# Substitutions in a minibinder against ribosome-binding factor A

The target is ribosome-binding factor A from the Bacteroidota/Chlorobiota group.

Target sequence: MGVLQEKISKLIQQELSMLFQKDEHYWFEGTMVSVSVVRVTADLSLAKVYISAFGKKKPQEILDILNEHVHEVRFALGNRIKNKVRKIPELRFYIDDSLEYAQKIDELLKN

Starting binder: MSPSEILNEFKRVLRDVFKEHPDATAEEFLANYEVIRKENPEVFEKLKEWFIKQGLDEEEVEEILQEMFQYHIRIFERLKKELENQ

Modelled complex:
Amino acid sequence: MGVLQEKISKLIQQELSMLFQKDEHYWFEGTMVSVSVVRVTADLSLAKVYISAFGKKKPQEILDILNEHVHEVRFALGNRIKNKVRKIPELRFYIDDSLEYAQKIDELLKN
Amino acid sequence: MSPSEILNEFKRVLRDVFKEHPDATAEEFLANYEVIRKENPEVFEKLKEWFIKQGLDEEEVEEILQEMFQYHIRIFERLKKELENQ
Repeated sequence: MGVLQEKISKLIQQELSMLFQKDEHYWFEGTMVSVSVVRVTADLSLAKVYISAFGKKKPQEILDILNEHVHEVRFALGNRIKNKVRKIPELRFYIDDSLEYAQKIDELLKN
Repeated sequence: MSPSEILNEFKRVLRDVFKEHPDATAEEFLANYEVIRKENPEVFEKLKEWFIKQGLDEEEVEEILQEMFQYHIRIFERLKKELENQ
């Protein structure tokens, strides 16, 4: 992964973490939400955002909320980073799930 | 302290506990939840206080704390196995 990709990934993780801490829209009600890792594609067009959630809402409910409001999240992110990046990546949200890791390892071992 | 900051502190504490016991299994960590919590009370109390402020009762909070613990221990175990098998 290139130095620019890594810098943008860390920037987005930090800024989204701050946005979710405020929870200005009260989307997460009683749920602790954290951005675990952000992975930006090589062409810098997409940021894969992995989250964890614990509390009143289940992780899938948080994911559904974030995907429903992805344009609002991207707009807010853009306002925070527009002077640091040429283009604001599209956002896709994923649950940080250890079962997904296990399935990926099993697939690699079969091939 | 924000919920994200508390959660990140929790992850760091558990990572350190996990590294201190390189030969322990996930099952051994899970069986020692109470000891680990007693030895690291500050972060567990911050989590408990935050969830209680959200309106959850103590029984619900204890279940969530155990779920958070189990989740992160299993992630650390899988990452360790992945690195050892490369």

All structures and binding effects here are model predictions, not experimental findings.

## R74V

Change: R74V. Predicted hold on the target: tighter. In binder helix 4, the arginine has no steady contact, whereas valine packs against target S98, Y101 and A102, a patch that seems to suit a compact nonpolar group. The binder shifts, giving up hydrogen bonds to target S36 and D96 while its L30 reaches target I105. This candidate becomes the parent.

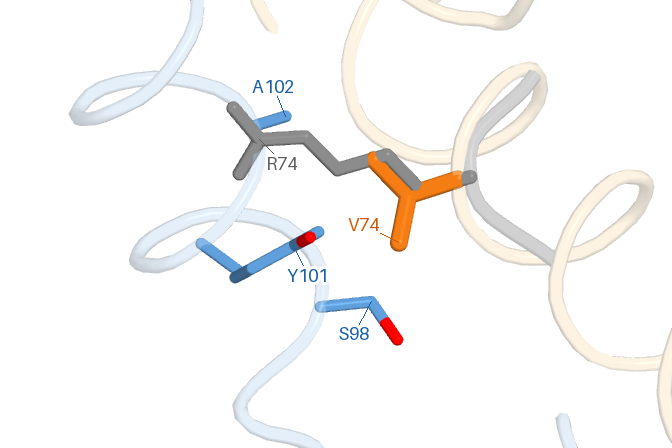
R74V beside target S98, Y101 and A102, with the old binder overlaid on the new pose (old side chain gray, new orange, target residues blue). Here and below, any dashes link polar atoms that lie close in one sampled model; the text goes by what most predictions agree on, which may be fewer bonds.

## A31M/M68I/V74H

Given A31M/M68I/V74H, the binder is predicted to bind worse. Histidine loses the valine's packing on target S98, Y101 and A102, and the pose moves. Binder M31 finds no stable partner, while I68 still meets target F54. The lost valine is a plausible cause, though not isolated. The parent stays.

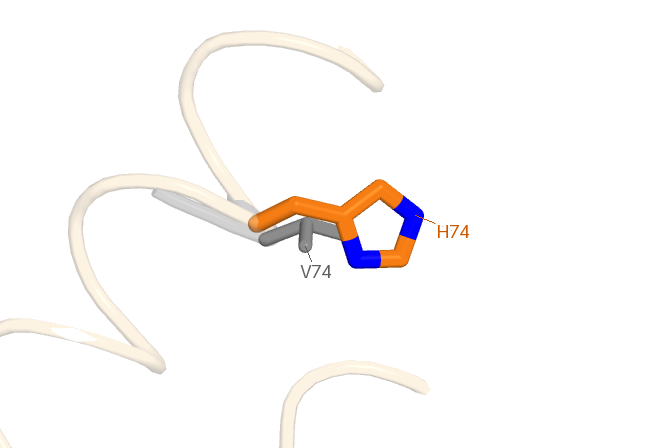
V74H, with the old binder overlaid on the new pose and no target residue near enough to draw.

## S4F/Q70S

All told, the S4F/Q70S variant is predicted to bind more strongly. In binder helix 1, phenylalanine extends the serine's contact with target Q21 to S17. In helix 4, S70 trades packing on target A102 for a hydrogen bond to D106. Either gain may offset the lost salt bridge between binder R78 and target D96. Both substitutions carry forward.

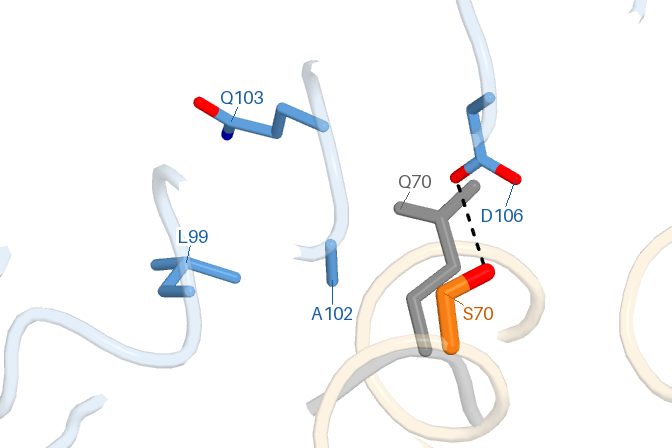
Q70S with target L99, A102, Q103 and D106.

## L83A

In the presence of L83A, predicted binding appears unaffected. Neither side chain, near the end of binder helix 4, touches the target consistently. Binder I75 picks up target S36 without evident benefit, and the parent is kept.

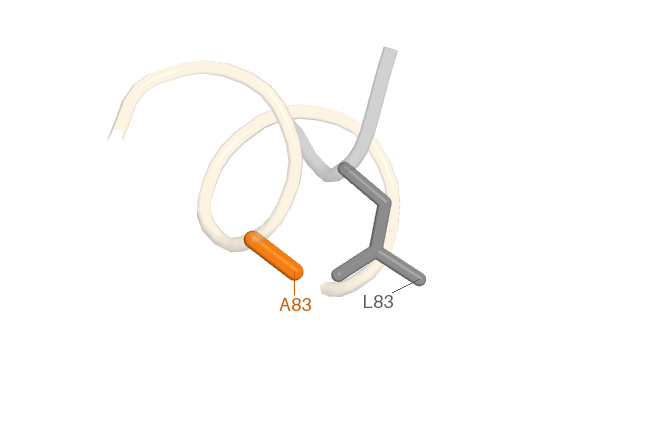
L83A, with no target residue near enough to draw.

## P3A/F18V/I75L

Change: P3A/F18V/I75L. Modelled grip on the target: tighter. Alanine only grazes target M32, where proline packed, but binder L7 now lies against target M32 and S34, and binder H72 hydrogen-bonds to that serine. Binder position 75 moves from target S98 to S36, while position 18 stays out of contact. Better seating on the target strand may explain the gain, and all three substitutions are retained.

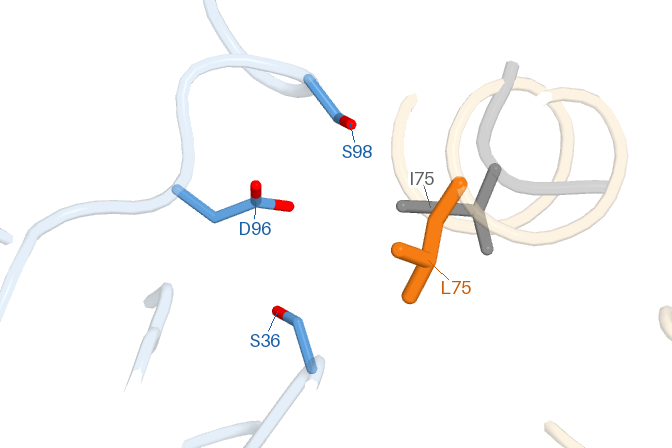
I75L with target S36, D96 and S98.

## M68I/L79F

With M68I/L79F, the binder is expected to bind worse. Isoleucine, like methionine, contacts target F54, and binder position 79 has no steady partner either way. The losses lie in binder helix 1, at target M18, M32 and S34, perhaps because altered helix 4 packing disturbs it. The parent stands.

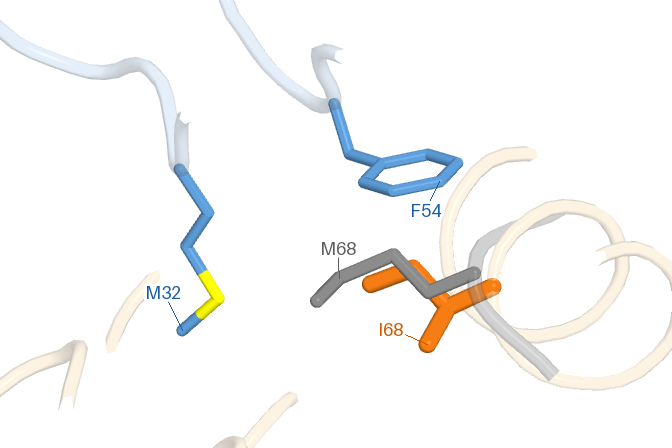
M68I with target M32 and F54.

## L47H/F51W

Overall, the L47H/F51W variant binds far more weakly in the model. Both helix 3 positions keep their partners: target M32 for H47, and M32, F54 and G55 for W51. However, binder W50 loses target G30 and T31, and binder Q54 also loses G30. A polar ring against methionine, or an oversized indole, may unsettle this patch. Neither is adopted.

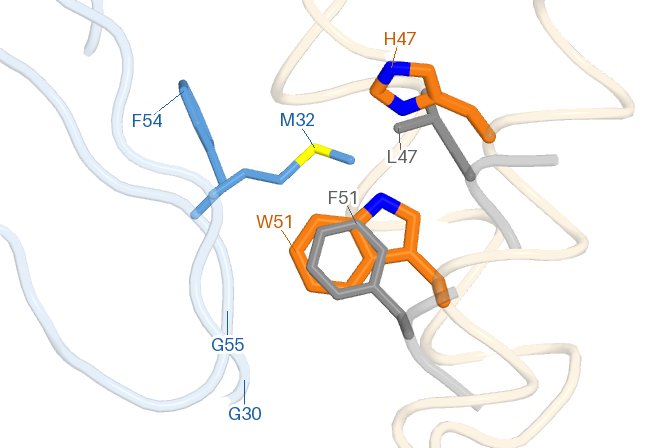
F51W and L47H with target G30, M32, F54 and G55.

## F29L/L30I

With F29L/L30I present, computed binding appears enhanced. In binder helix 2, isoleucine keeps the leucine's contact with target I105 and adds L109, a natural match of aliphatic side chains. Binder E27 gains a hydrogen bond to target Y101. Binder position 29 remains out of contact but could contribute indirectly. The pair enters the parent.

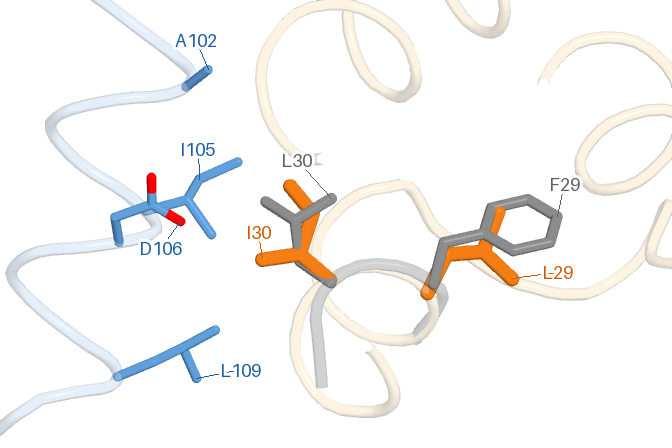
L30I and F29L with target A102, I105, D106 and L109.

## F4L/A31F

Change: F4L/A31F. Predicted hold: neither tighter nor looser. Leucine covers target S17, M18 and Q21 as phenylalanine does, and binder F31 meets target L109 as alanine does. Both sites seem to tolerate nonpolar groups of different sizes. The parent is unchanged.

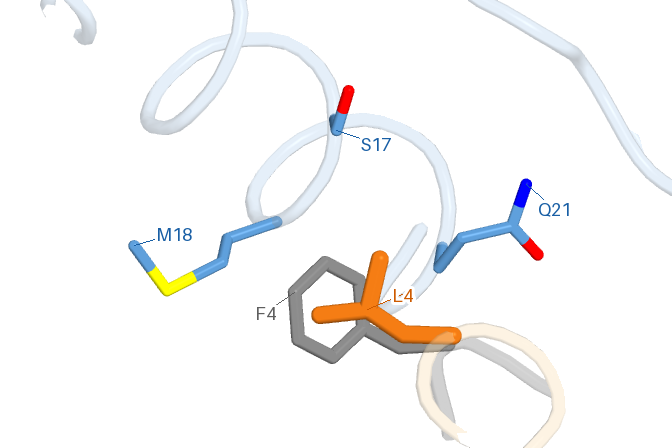
F4L with target S17, M18 and Q21.

## F51H/S70A

If given F51H/S70A, the binder is expected to bind far worse. Histidine keeps target M32 but replaces packing on F54 and G55 with a hydrogen bond to the F54 backbone. Alanine cannot make the serine's hydrogen bond to target D106. Either the reduced nonpolar cover or the missing hydroxyl could be responsible, and both substitutions are dropped.

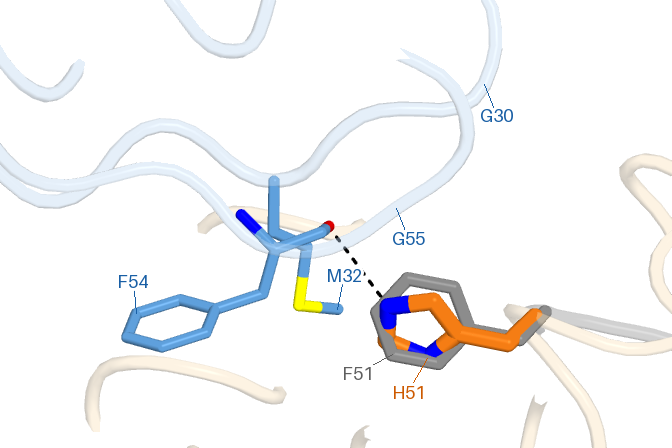
F51H with target G30, M32, F54 and G55.

## Y71L/L75V/R78Y

On balance, the Y71L/L75V/R78Y variant is predicted to bind more weakly. Leucine still packs on target S52, F54 and L99 but lacks the tyrosine's hydrogen bonds to S36 and D96. Binder Y78 exchanges the arginine's salt bridge with target D97 and hydrogen bond to S98 for a hydrogen bond to R39. Binder V75 keeps target S36. The thinner polar network probably matters, and the parent remains.

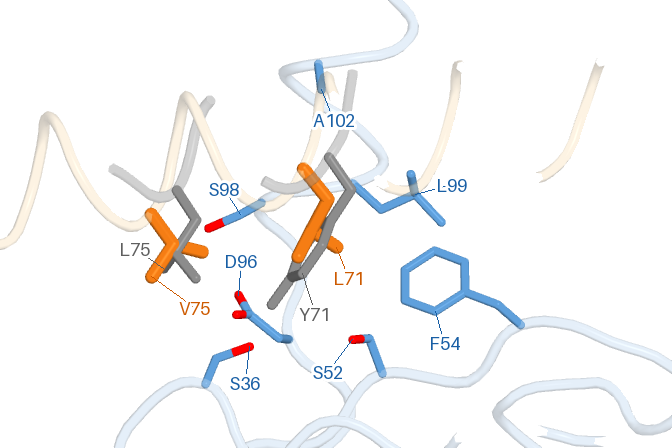
Y71L and L75V with target S36, S52, F54, D96, S98, L99 and A102.

## E27W/I30V/R78H

Under E27W/I30V/R78H, modelled binding appears diminished. Tryptophan leaves the glutamate's partners, target Y101 and I105, for D106 and K110. The shorter valine misses target I105 and L109, and histidine keeps neither of the arginine's links to target D97 and S98. Binder A31 and S70 also lose their contacts, so no single cause stands out. The candidate is set aside.

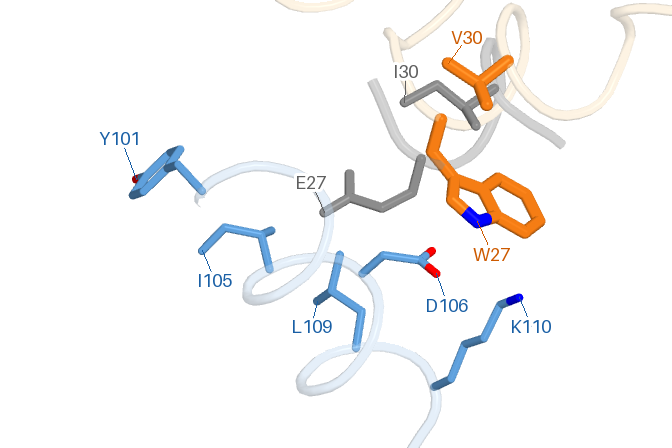
E27W and I30V with target Y101, I105, D106, L109 and K110.

## E27N/I64F

Change: E27N/I64F. Expected hold on the target: looser. Asparagine hydrogen-bonds to target D106 instead of Y101, and binder I30 and A31 lose their packing on the target's I105/L109 patch. Binder F64 adds target F54 to its G55 contact, apparently without compensating. The glutamate may help position helix 2, and the parent keeps it.

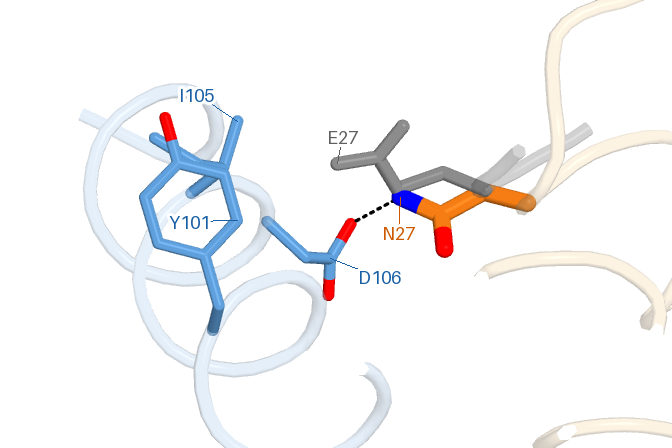
E27N with target Y101, I105 and D106.

## H21N/T25S/D57S

Given H21N/T25S/D57S, the binder is predicted to bind better. All three positions lie in binder loops, with no steady target contact before or after, so the contacts do not explain the gain. This candidate becomes the parent.

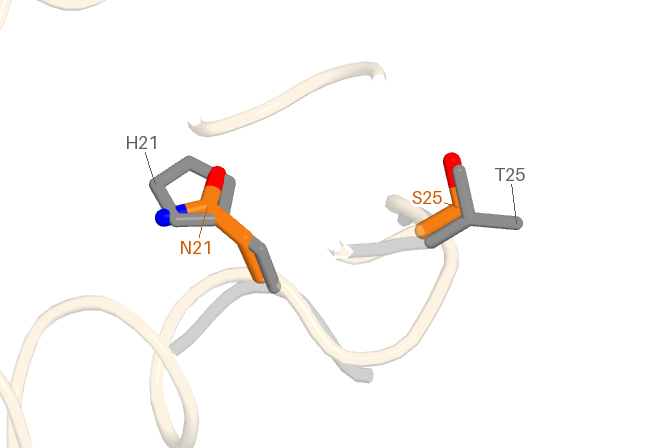
H21N and T25S, with no target residue near enough to draw.

## F51Y/E67Q/L75M

Taken together, F51Y/E67Q/L75M leaves predicted binding about the same. Tyrosine loses target G55, as does binder L56, and hydrogen-bonds to the target F54 backbone. Unlike histidine, it also keeps packing on F54, which may be why it is tolerated. Binder Q67 and M75 retain target F54 and S36, respectively. The parent is kept.

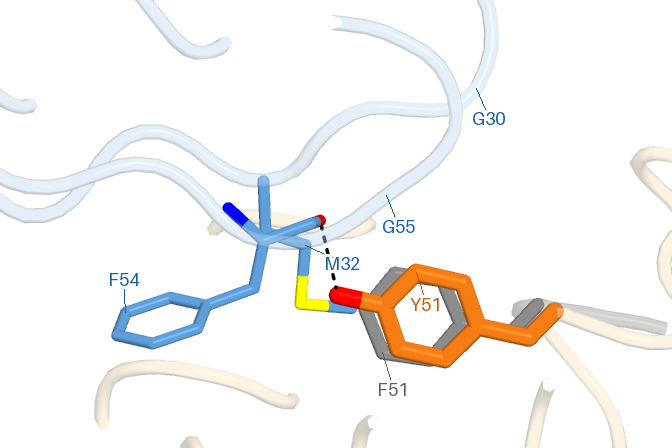
F51Y with target G30, M32, F54 and G55.

## E59K/I64T

In the presence of E59K/I64T, computed binding appears unaffected. The charge reversal in binder helix 4 involves no steady target contact. Threonine packs on target F54 where isoleucine meets G55, suggesting that this position has some latitude. Neither substitution is carried forward.

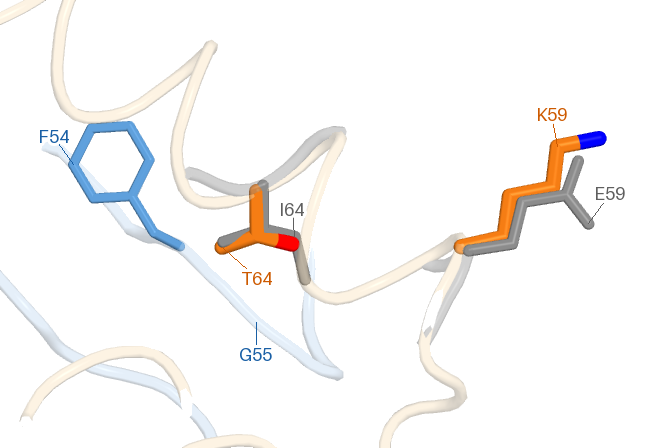
I64T and E59K with target F54 and G55.

## What the predictions favor

The best design is the H21N/T25S/D57S candidate, which also inherits P3A, S4F, F18V, F29L, L30I, Q70S, R74V and I75L. It is predicted to bind far better than the start, with a confidently modelled interface.

Final binder: MSAFEILNEFKRVLRDVVKENPDASAEELIANYEVIRKENPEVFEKLKEWFIKQGLSEEEVEEILQEMFSYHIVLFERLKKELENQ

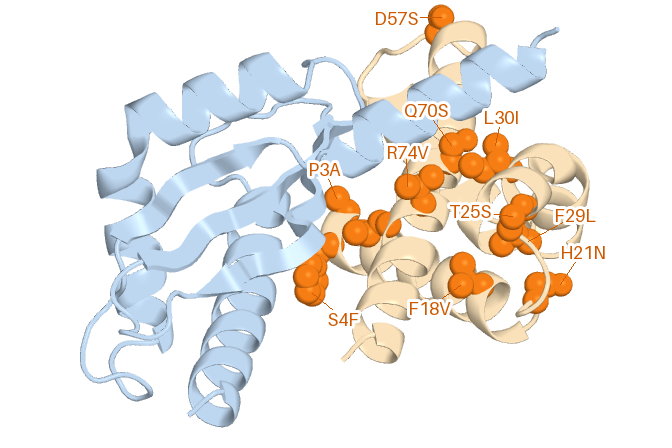
The final complex, with the target pale blue, the binder pale orange and side chains that differ from the start as orange spheres.

The predictions favor nonpolar cover over target M32 and F54, supplied by binder I6, L7, L47, W50, F51 and M68. Position 51 appears to suit phenylalanine or tyrosine, and position 4 takes phenylalanine or leucine against target S17, M18 and Q21. Along the target's C-terminal helix, compact branched side chains are favored: binder V74 against target S98, Y101 and A102, and binder I30 against target I105 and L109. Only the valine's benefit is shown in isolation.

Around this packing, the favored designs keep specific polar partners. Binder Y71 bonds to target S36 and D96, binder R78 to target D97 and S98, binder S70 to target D106, and binder E27 to target Y101.

The predictions argue against removing those polar groups, shortening binder I30, placing histidine at binder position 47, 51 or 74, or introducing F51W or M68I. Each of these appears only alongside other substitutions, so its individual cost remains an inference.